A tryptophan, flanked along its strand by a glycine and a leucine, is the most distinctive residue of this site on the minor tail protein. It belongs to a set of strands bordered by loops, which a helical minibinder of 69 residues approaches with its second and third helices.

Target (possibly one domain of the protein): MAQIRNGDLRISGRLKAGNIAMGLVTITPVANTPTSAAVSGLSLKGTGTVVGLCTSVTSLPNTDVLESSISSVSASGMTVWTYRDNTTATKIGWLMFRKRT

Starting binder: DSEEEEEEELEKMLAELPEDMQRDARELGRMMAEFFLKEGELSPSEARMFYLRMGKRAVQAFKKLMAEQ

The predicted pose of the binder on its target:
């Protein structure tokens, strides 16, 4: 949910504006198994390519959290993946934008 | 330390882009890290590592867009 406070935009878990969106998703992995979550409900403005990117929220990459990736990128969302060697809930930061042309 | 290694890697990857894209990649990483830090989702040290790692992801995405031109 979005809130505006003292000129700041506050949103519960995501920020959306025209051709750009960003947020966090939490994945509870199946250990040593690619595990996913959906980013959905977007309607990115524009006609060009939709670009997605993500990374895990961790200070110790390549220890527990071995990979993060995306798939099925579209103007309405994408699939976010993580691969972790245990079942600890893992936050993934993501950003999507669409080229205007 | 590992933070310095990540920064060195990011700087090398950025150098492969035109200057305007270098600025944009840094801004994307900075914007996300600052947003999550302000929201209390990241500690300062986590925000720094997130910035560096997301910056590298942005460079990779920009290179892919350039190759599709």
């Amino acid at each position: 949910m979005a809130q505006i406070r003292n000129g700041d935009l506050r949103i519960s878990g995501r920020l959306k504006a025209g051709n750009i969106a960003m947020g966090l998703v939490t994945i509870t992995p199946v250990a040593n198994t690619p595990t996913s979550a959906a980013v959905s409900g977007l309607s990115l403005k524009g006609t060009g390519t939709v670009v997605g990117l993500c990374t895990s929220v961790t200070s110790l990459p390549n220890t527990d959290v071995l990979e993060s990736s995306i798939s099925s990128v579209s103007a309405s969302g994408m699939t976010v993946w993580t691969y972790r060697d245990n079942t600890t809930a893992t936050k993934i930061g993501w950003l999507m934008f669409r080229k205007r042309t | 330390d590992s933070e310095e290694e990540e920064e060195e890697e990011l700087e090398k990857m950025l150098a492969e882009l035109p200057e305007d894209m270098q600025r944009d990649a840094r801004e994307l990483g900075r914007m996300m890290a600052e947003f999550f830090l302000k929201e209390g989702e990241l500690s300062p040290s986590e925000a720094r590592m997130f910035y560096l790692r997301m910056g590298k992801r942005a460079v990779q995405a920009f290179k892919k867009l350039m190759a599709e031109q």

All structures and binding effects here are computed estimates, and only experiments could confirm them. Each step is compared with the reference, meaning the best design so far.

## Step 1: F35R

F35R is predicted to be harmless, and the reference stays. In helix 2, arginine rests against target M22 as the phenylalanine does, probably using its hydrocarbon stem. Elsewhere, binder R57 loses its hydrogen bond to the target S68 backbone and binder L65 leaves target F97, at no evident net cost.

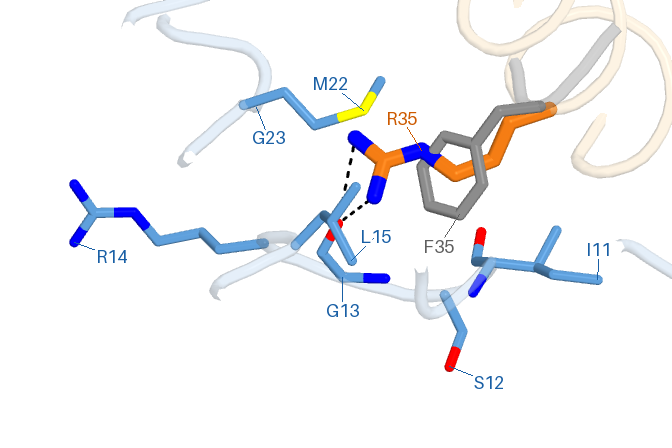
F35R near target L15 and M22, with the old side chain gray, the new one orange and target residues blue. Here and below, any dashes link polar atoms that lie close in one sampled model; the text counts only contacts that most of the models share.

## Step 2: F35Q/E68V

F35Q/E68V ranks level with the reference and is not kept. Glutamine also reaches target M22, so that contact apparently needs no ring. Near the end of helix 3, E68 only grazes target T49, and valine finds no lasting partner.

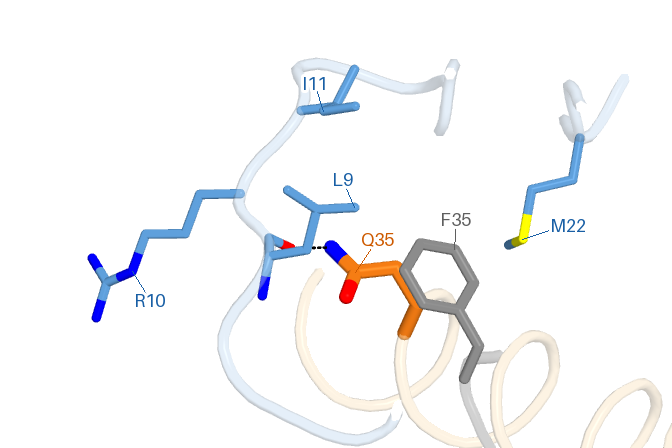
F35Q beside target L9, R10, I11 and M22.

## Step 3: E68R

With E68R, predicted affinity falls, and the binder can no longer be placed reliably. Losing the faint touch on target T49 hardly explains this, since the valine variant does without it. The added positive charge may be responsible, but the contacts cannot tell us.

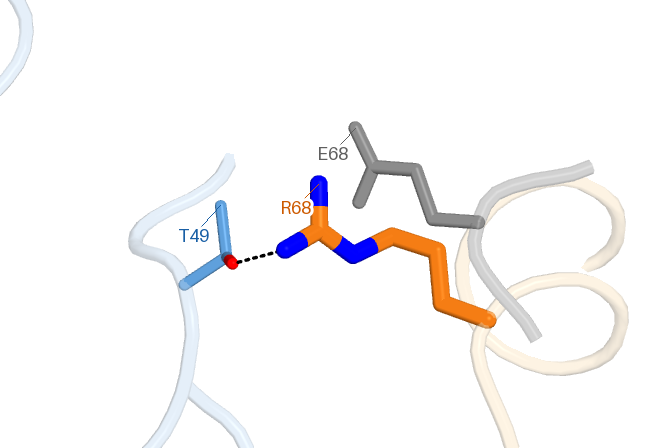
E68R near target T49.

## Step 4: R57N

R57N is predicted to be harmful. From helix 3, the arginine lies along target L53 and hydrogen-bonds to the backbone of C54 and to both backbone and side chain of S68. Asparagine is probably too short to span that network, and the variant has no dependable binding position.

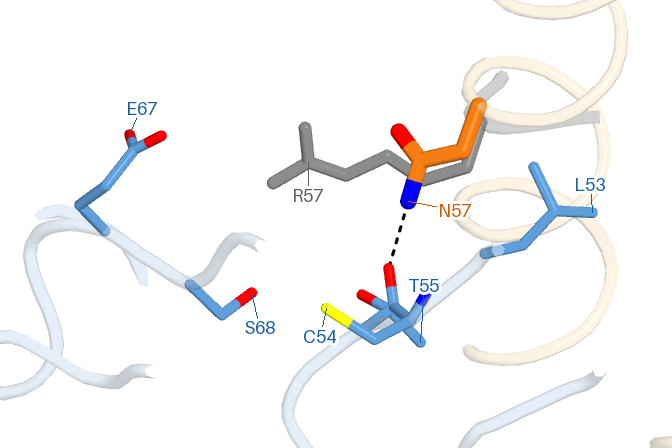
R57N with target L53, C54, T55 and S68.

## Step 5: M32A

M32A ranks higher and becomes the reference. The helix 2 methionine presses against target M22, G93, W94 and L95, whereas alanine just brushes M22 and L95. Binder M49 gains contact with target P61, while binder L65 leaves target F97. Removing bulk may let the helices settle more comfortably onto the strands, a reminder that a well-connected side chain is not always the best fit.

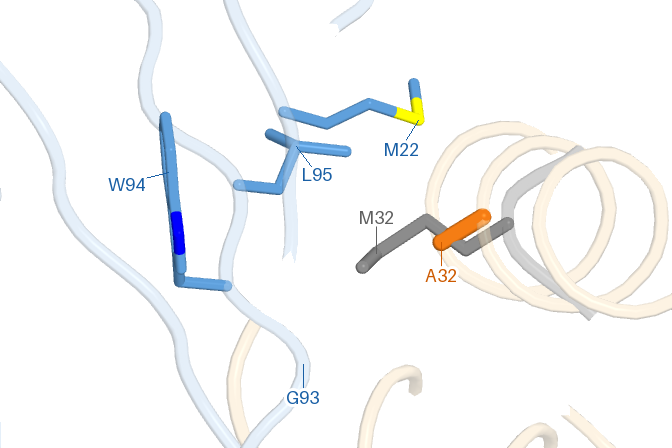
M32A facing target M22, G93, W94 and L95.

## Step 6: K38S

K38S leaves predicted affinity about where it is and is dropped. Neither lysine nor serine at this helix 2 position engages the target consistently. Binder R53 slips off target P61 without a noticeable penalty.

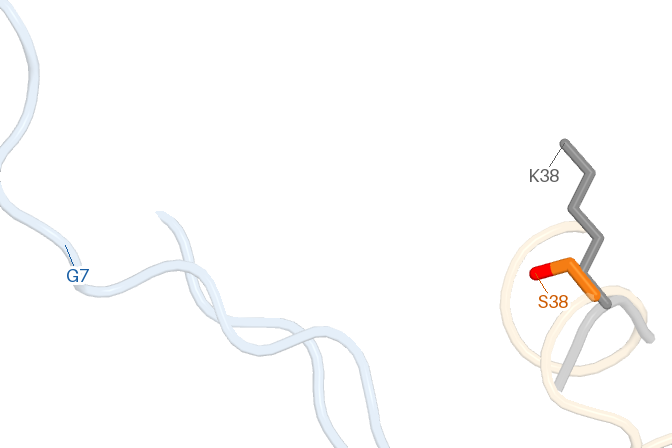
K38S near target G7.

## Step 7: E46G/L65I

The pair E46G/L65I ranks lower. In helix 3, glycine gives up the light contacts of E46 with target V57, T58 and S59, and isoleucine keeps target V51 but loses T49. Binder E41 also loses its backbone hydrogen bond to target K91, and binder M49 and R53 leave target P61. Glycine and isoleucine both suit helices less well than the residues they replace, so either could be at fault.

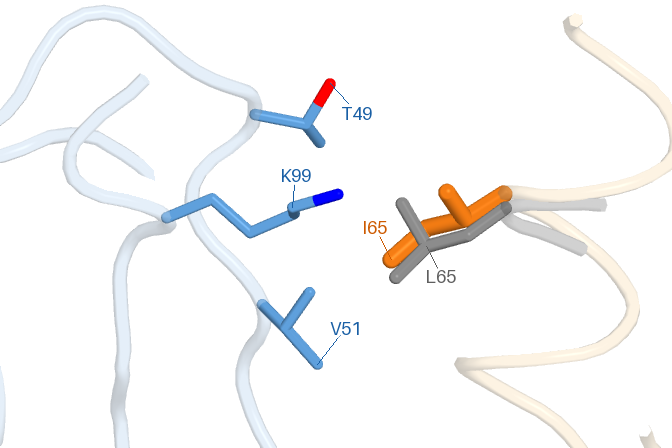
L65I with target T49, V51 and K99.

## Step 8: E39R

Predicted affinity rises with E39R, which is carried forward. The helix 2 glutamate forms a salt bridge with target R10, while arginine lies against target G13 instead. An exposed salt bridge can be worth little because water competes for both charges, so the new packing may be the better bargain.

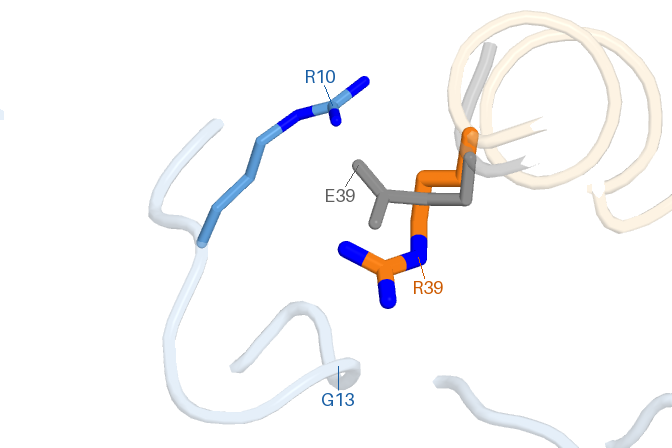
E39R near target R10 and G13.

## Step 9: L42V/F62K

L42V/F62K ranks far lower, and no convincing complex emerges. L42, in the loop between helices 2 and 3, normally meets target V57, and F62 in helix 3 meets target F97. Shortening one and charging the other plausibly weakens hydrophobic packing at both ends of the site, though their shares cannot be separated.

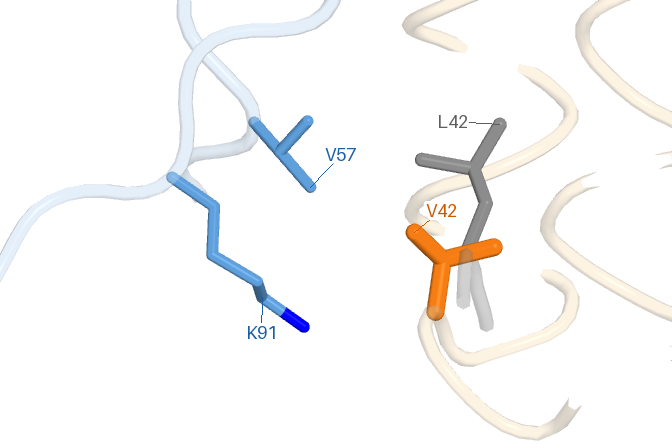
L42V near target V57 and K91.

## Step 10: F35R

On the current reference, F35R is predicted to be harmful. The phenylalanine now touches target R14 and L15 as well as M22, and arginine retains only M22. Binder F50 leaves target V57 and binder R57 loses its bond to the target S68 backbone, although binder L65 gains target V51. The ring seems to have more to lose here than in step 1.

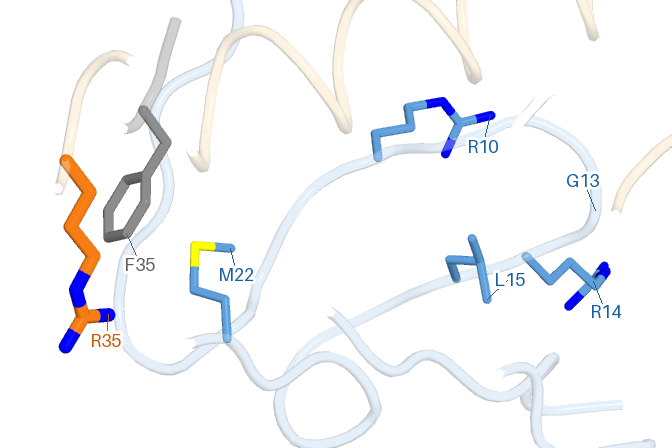
F35R with target R14, L15 and M22.

## Step 11: F50V

Predicted affinity falls steeply with F50V. The helix 3 phenylalanine spans target T55, V57 and G93, but valine reaches only T55. Glycine has no side chain, so G93 likely leaves a hollow that a ring can cover and valine cannot. A new hydrogen bond from binder R53 to the target T58 backbone does not compensate.

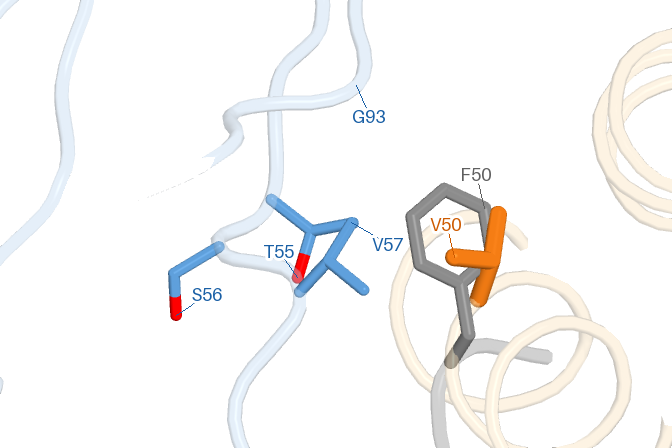
F50V facing target T55, V57 and G93.

## Step 12: F35R/Y51A

F35R/Y51A is predicted to be helpful, and both changes enter the reference. Arginine again keeps target M22 while giving up R14 and L15. Neither tyrosine nor alanine at position 51 in helix 3 holds a target contact, yet the binder shifts and its L65 leaves target T49.

Since F35R alone ranks lower against the same reference, Y51A makes the difference in this pairing. It may act through the packing of the binder's own helices, and its effect alone is untested.

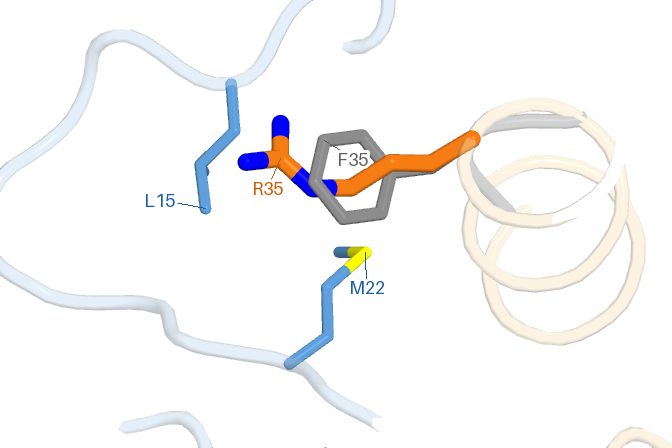
F35R near target L15 and M22, with the old binder laid onto the new pose.

## Step 13: F50Y

F50Y ranks much lower. Tyrosine keeps target G93 but loses T55 and V57, and the binder moves, breaking the hydrogen bonds from its R57 to target S68. The added hydroxyl probably does not fit this snug patch. New contacts from binder A32 to target M22 and binder L42 to target L24, plus a salt bridge from binder E46 to target K91, fail to offset the damage.

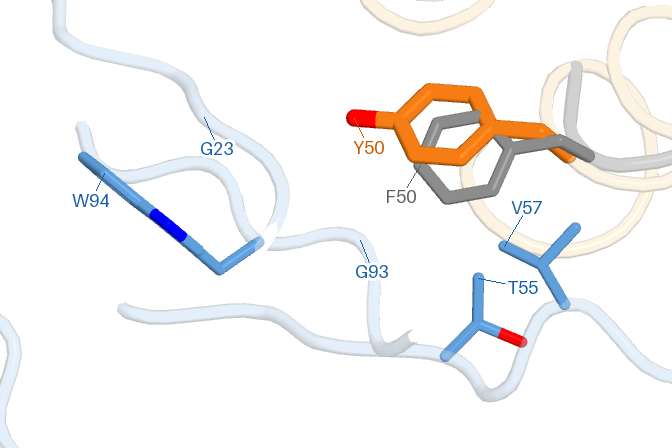
F50Y with target T55, V57 and G93, with the old binder laid onto the new pose.

## Step 14: Q60E

Q60E is predicted to be harmless but brings no gain, so the reference stands. Neither side chain at this helix 3 position has a stable target partner, which may be why the charge matters so little.

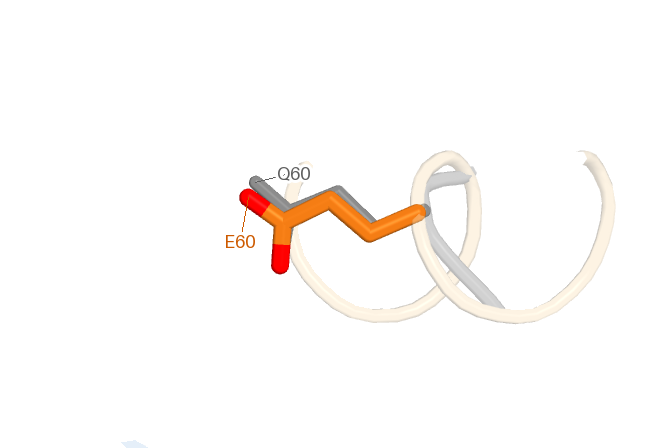
Q60E, with no target residue close enough to be drawn.

## Step 15: M21E/F50V

For M21E/F50V, predicted affinity falls sharply. M21 in helix 2 has no regular target contact, while glutamate forms salt bridges with target R14 and K99. Valine holds target T55 and V57 but loses G93, and binder R57 lets go of target S68.

Binder F36 trades target M22 for G93, and binder L28 and L42 gain target I20 and L24, respectively. Given step 11, the missing ring is the likely cause of the drop.

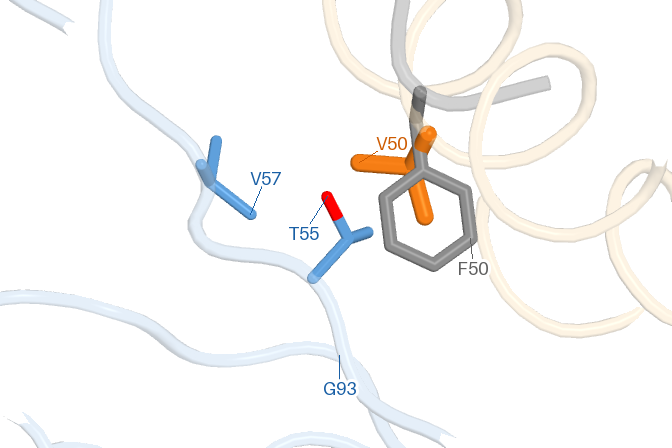
F50V beside target T55, V57 and G93.

## Step 16: M54R

M54R is predicted to be very harmful, leaving the binder's placement uncertain. The helix 3 methionine nestles among target L53, C54, T55 and W94. Arginine would presumably bury a charge in this largely nonpolar center with no acidic partner.

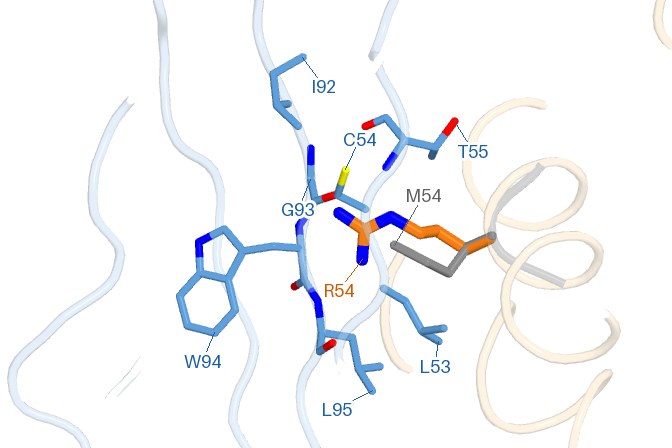
M54R among target L53, C54, T55 and W94, with the variant laid onto the earlier design's pose.

## Step 17: M21E/G55Q

M21E/G55Q ranks higher and is kept. Where methionine has no steady partner, glutamate forms a salt bridge with target K99. Binder position 55 stays off the target, though replacing glycine may stabilize helix 3. Binder M54 gains target L95, and binder F62 gains target K99. Neither change is tested alone, so the credit stays with the pair.

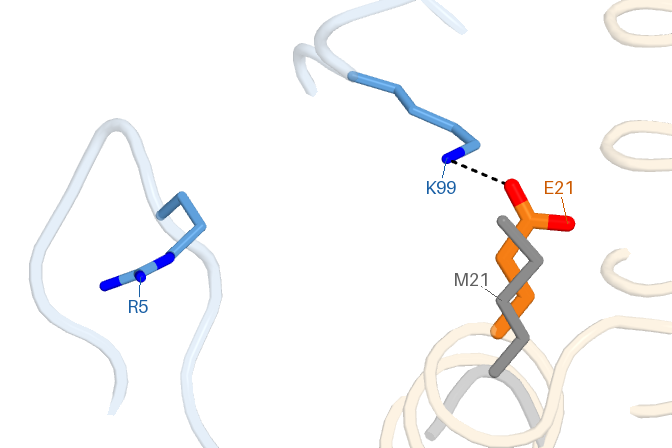
M21E near target R5 and K99.

## What this target wants

The best design comes from step 17. It carries M21E/M32A/F35R/E39R/Y51A/G55Q and ranks far higher than the start, with a confidently predicted interface.

Final binder: DSEEEEEEELEKMLAELPEDEQRDARELGRMAAERFLKRGELSPSEARMFALRMQKRAVQAFKKLMAEQ

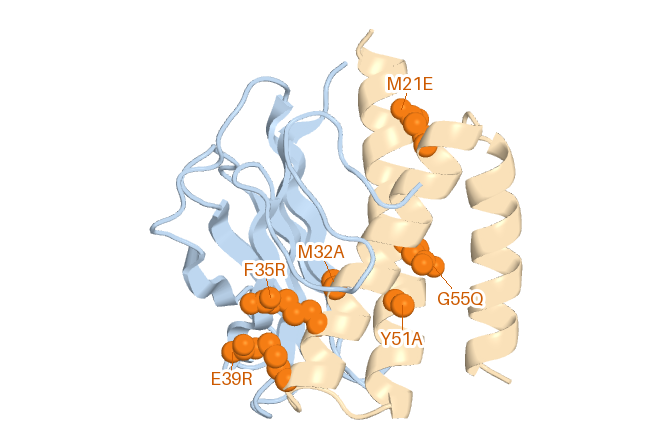
The final complex, with the target pale blue, the binder pale orange and side chains that differ from the start as orange spheres.

The predictions favor a nonpolar center on helix 3, with phenylalanine at binder position 50 over target T55, V57 and G93, and methionine at 54 against target L53 through T55, W94 and L95. Beside them, they favor arginine at 57, long enough to hydrogen-bond to target C54 and S68. Binder L28, M31 and F36 extend the hydrophobic surface across target M22, L24, L95 and F97, although no step tests them. Binder L42 and F62 look worth keeping, on the evidence of a joint change.

Around that center, the models prefer a small side chain at binder position 32 and arginine at 39. Glutamate at 21 facing target K99 is favored together with glutamine at 55, and arginine at 35 together with alanine at 51. Positions 38 and 60 tolerate the polar replacements tried.

The predictions argue against shrinking F50 or giving it a hydroxyl, charging M54, shortening R57, placing arginine at 68, or combining E46G with L65I. In these models, new contacts at the edge do not make up for a disturbed center.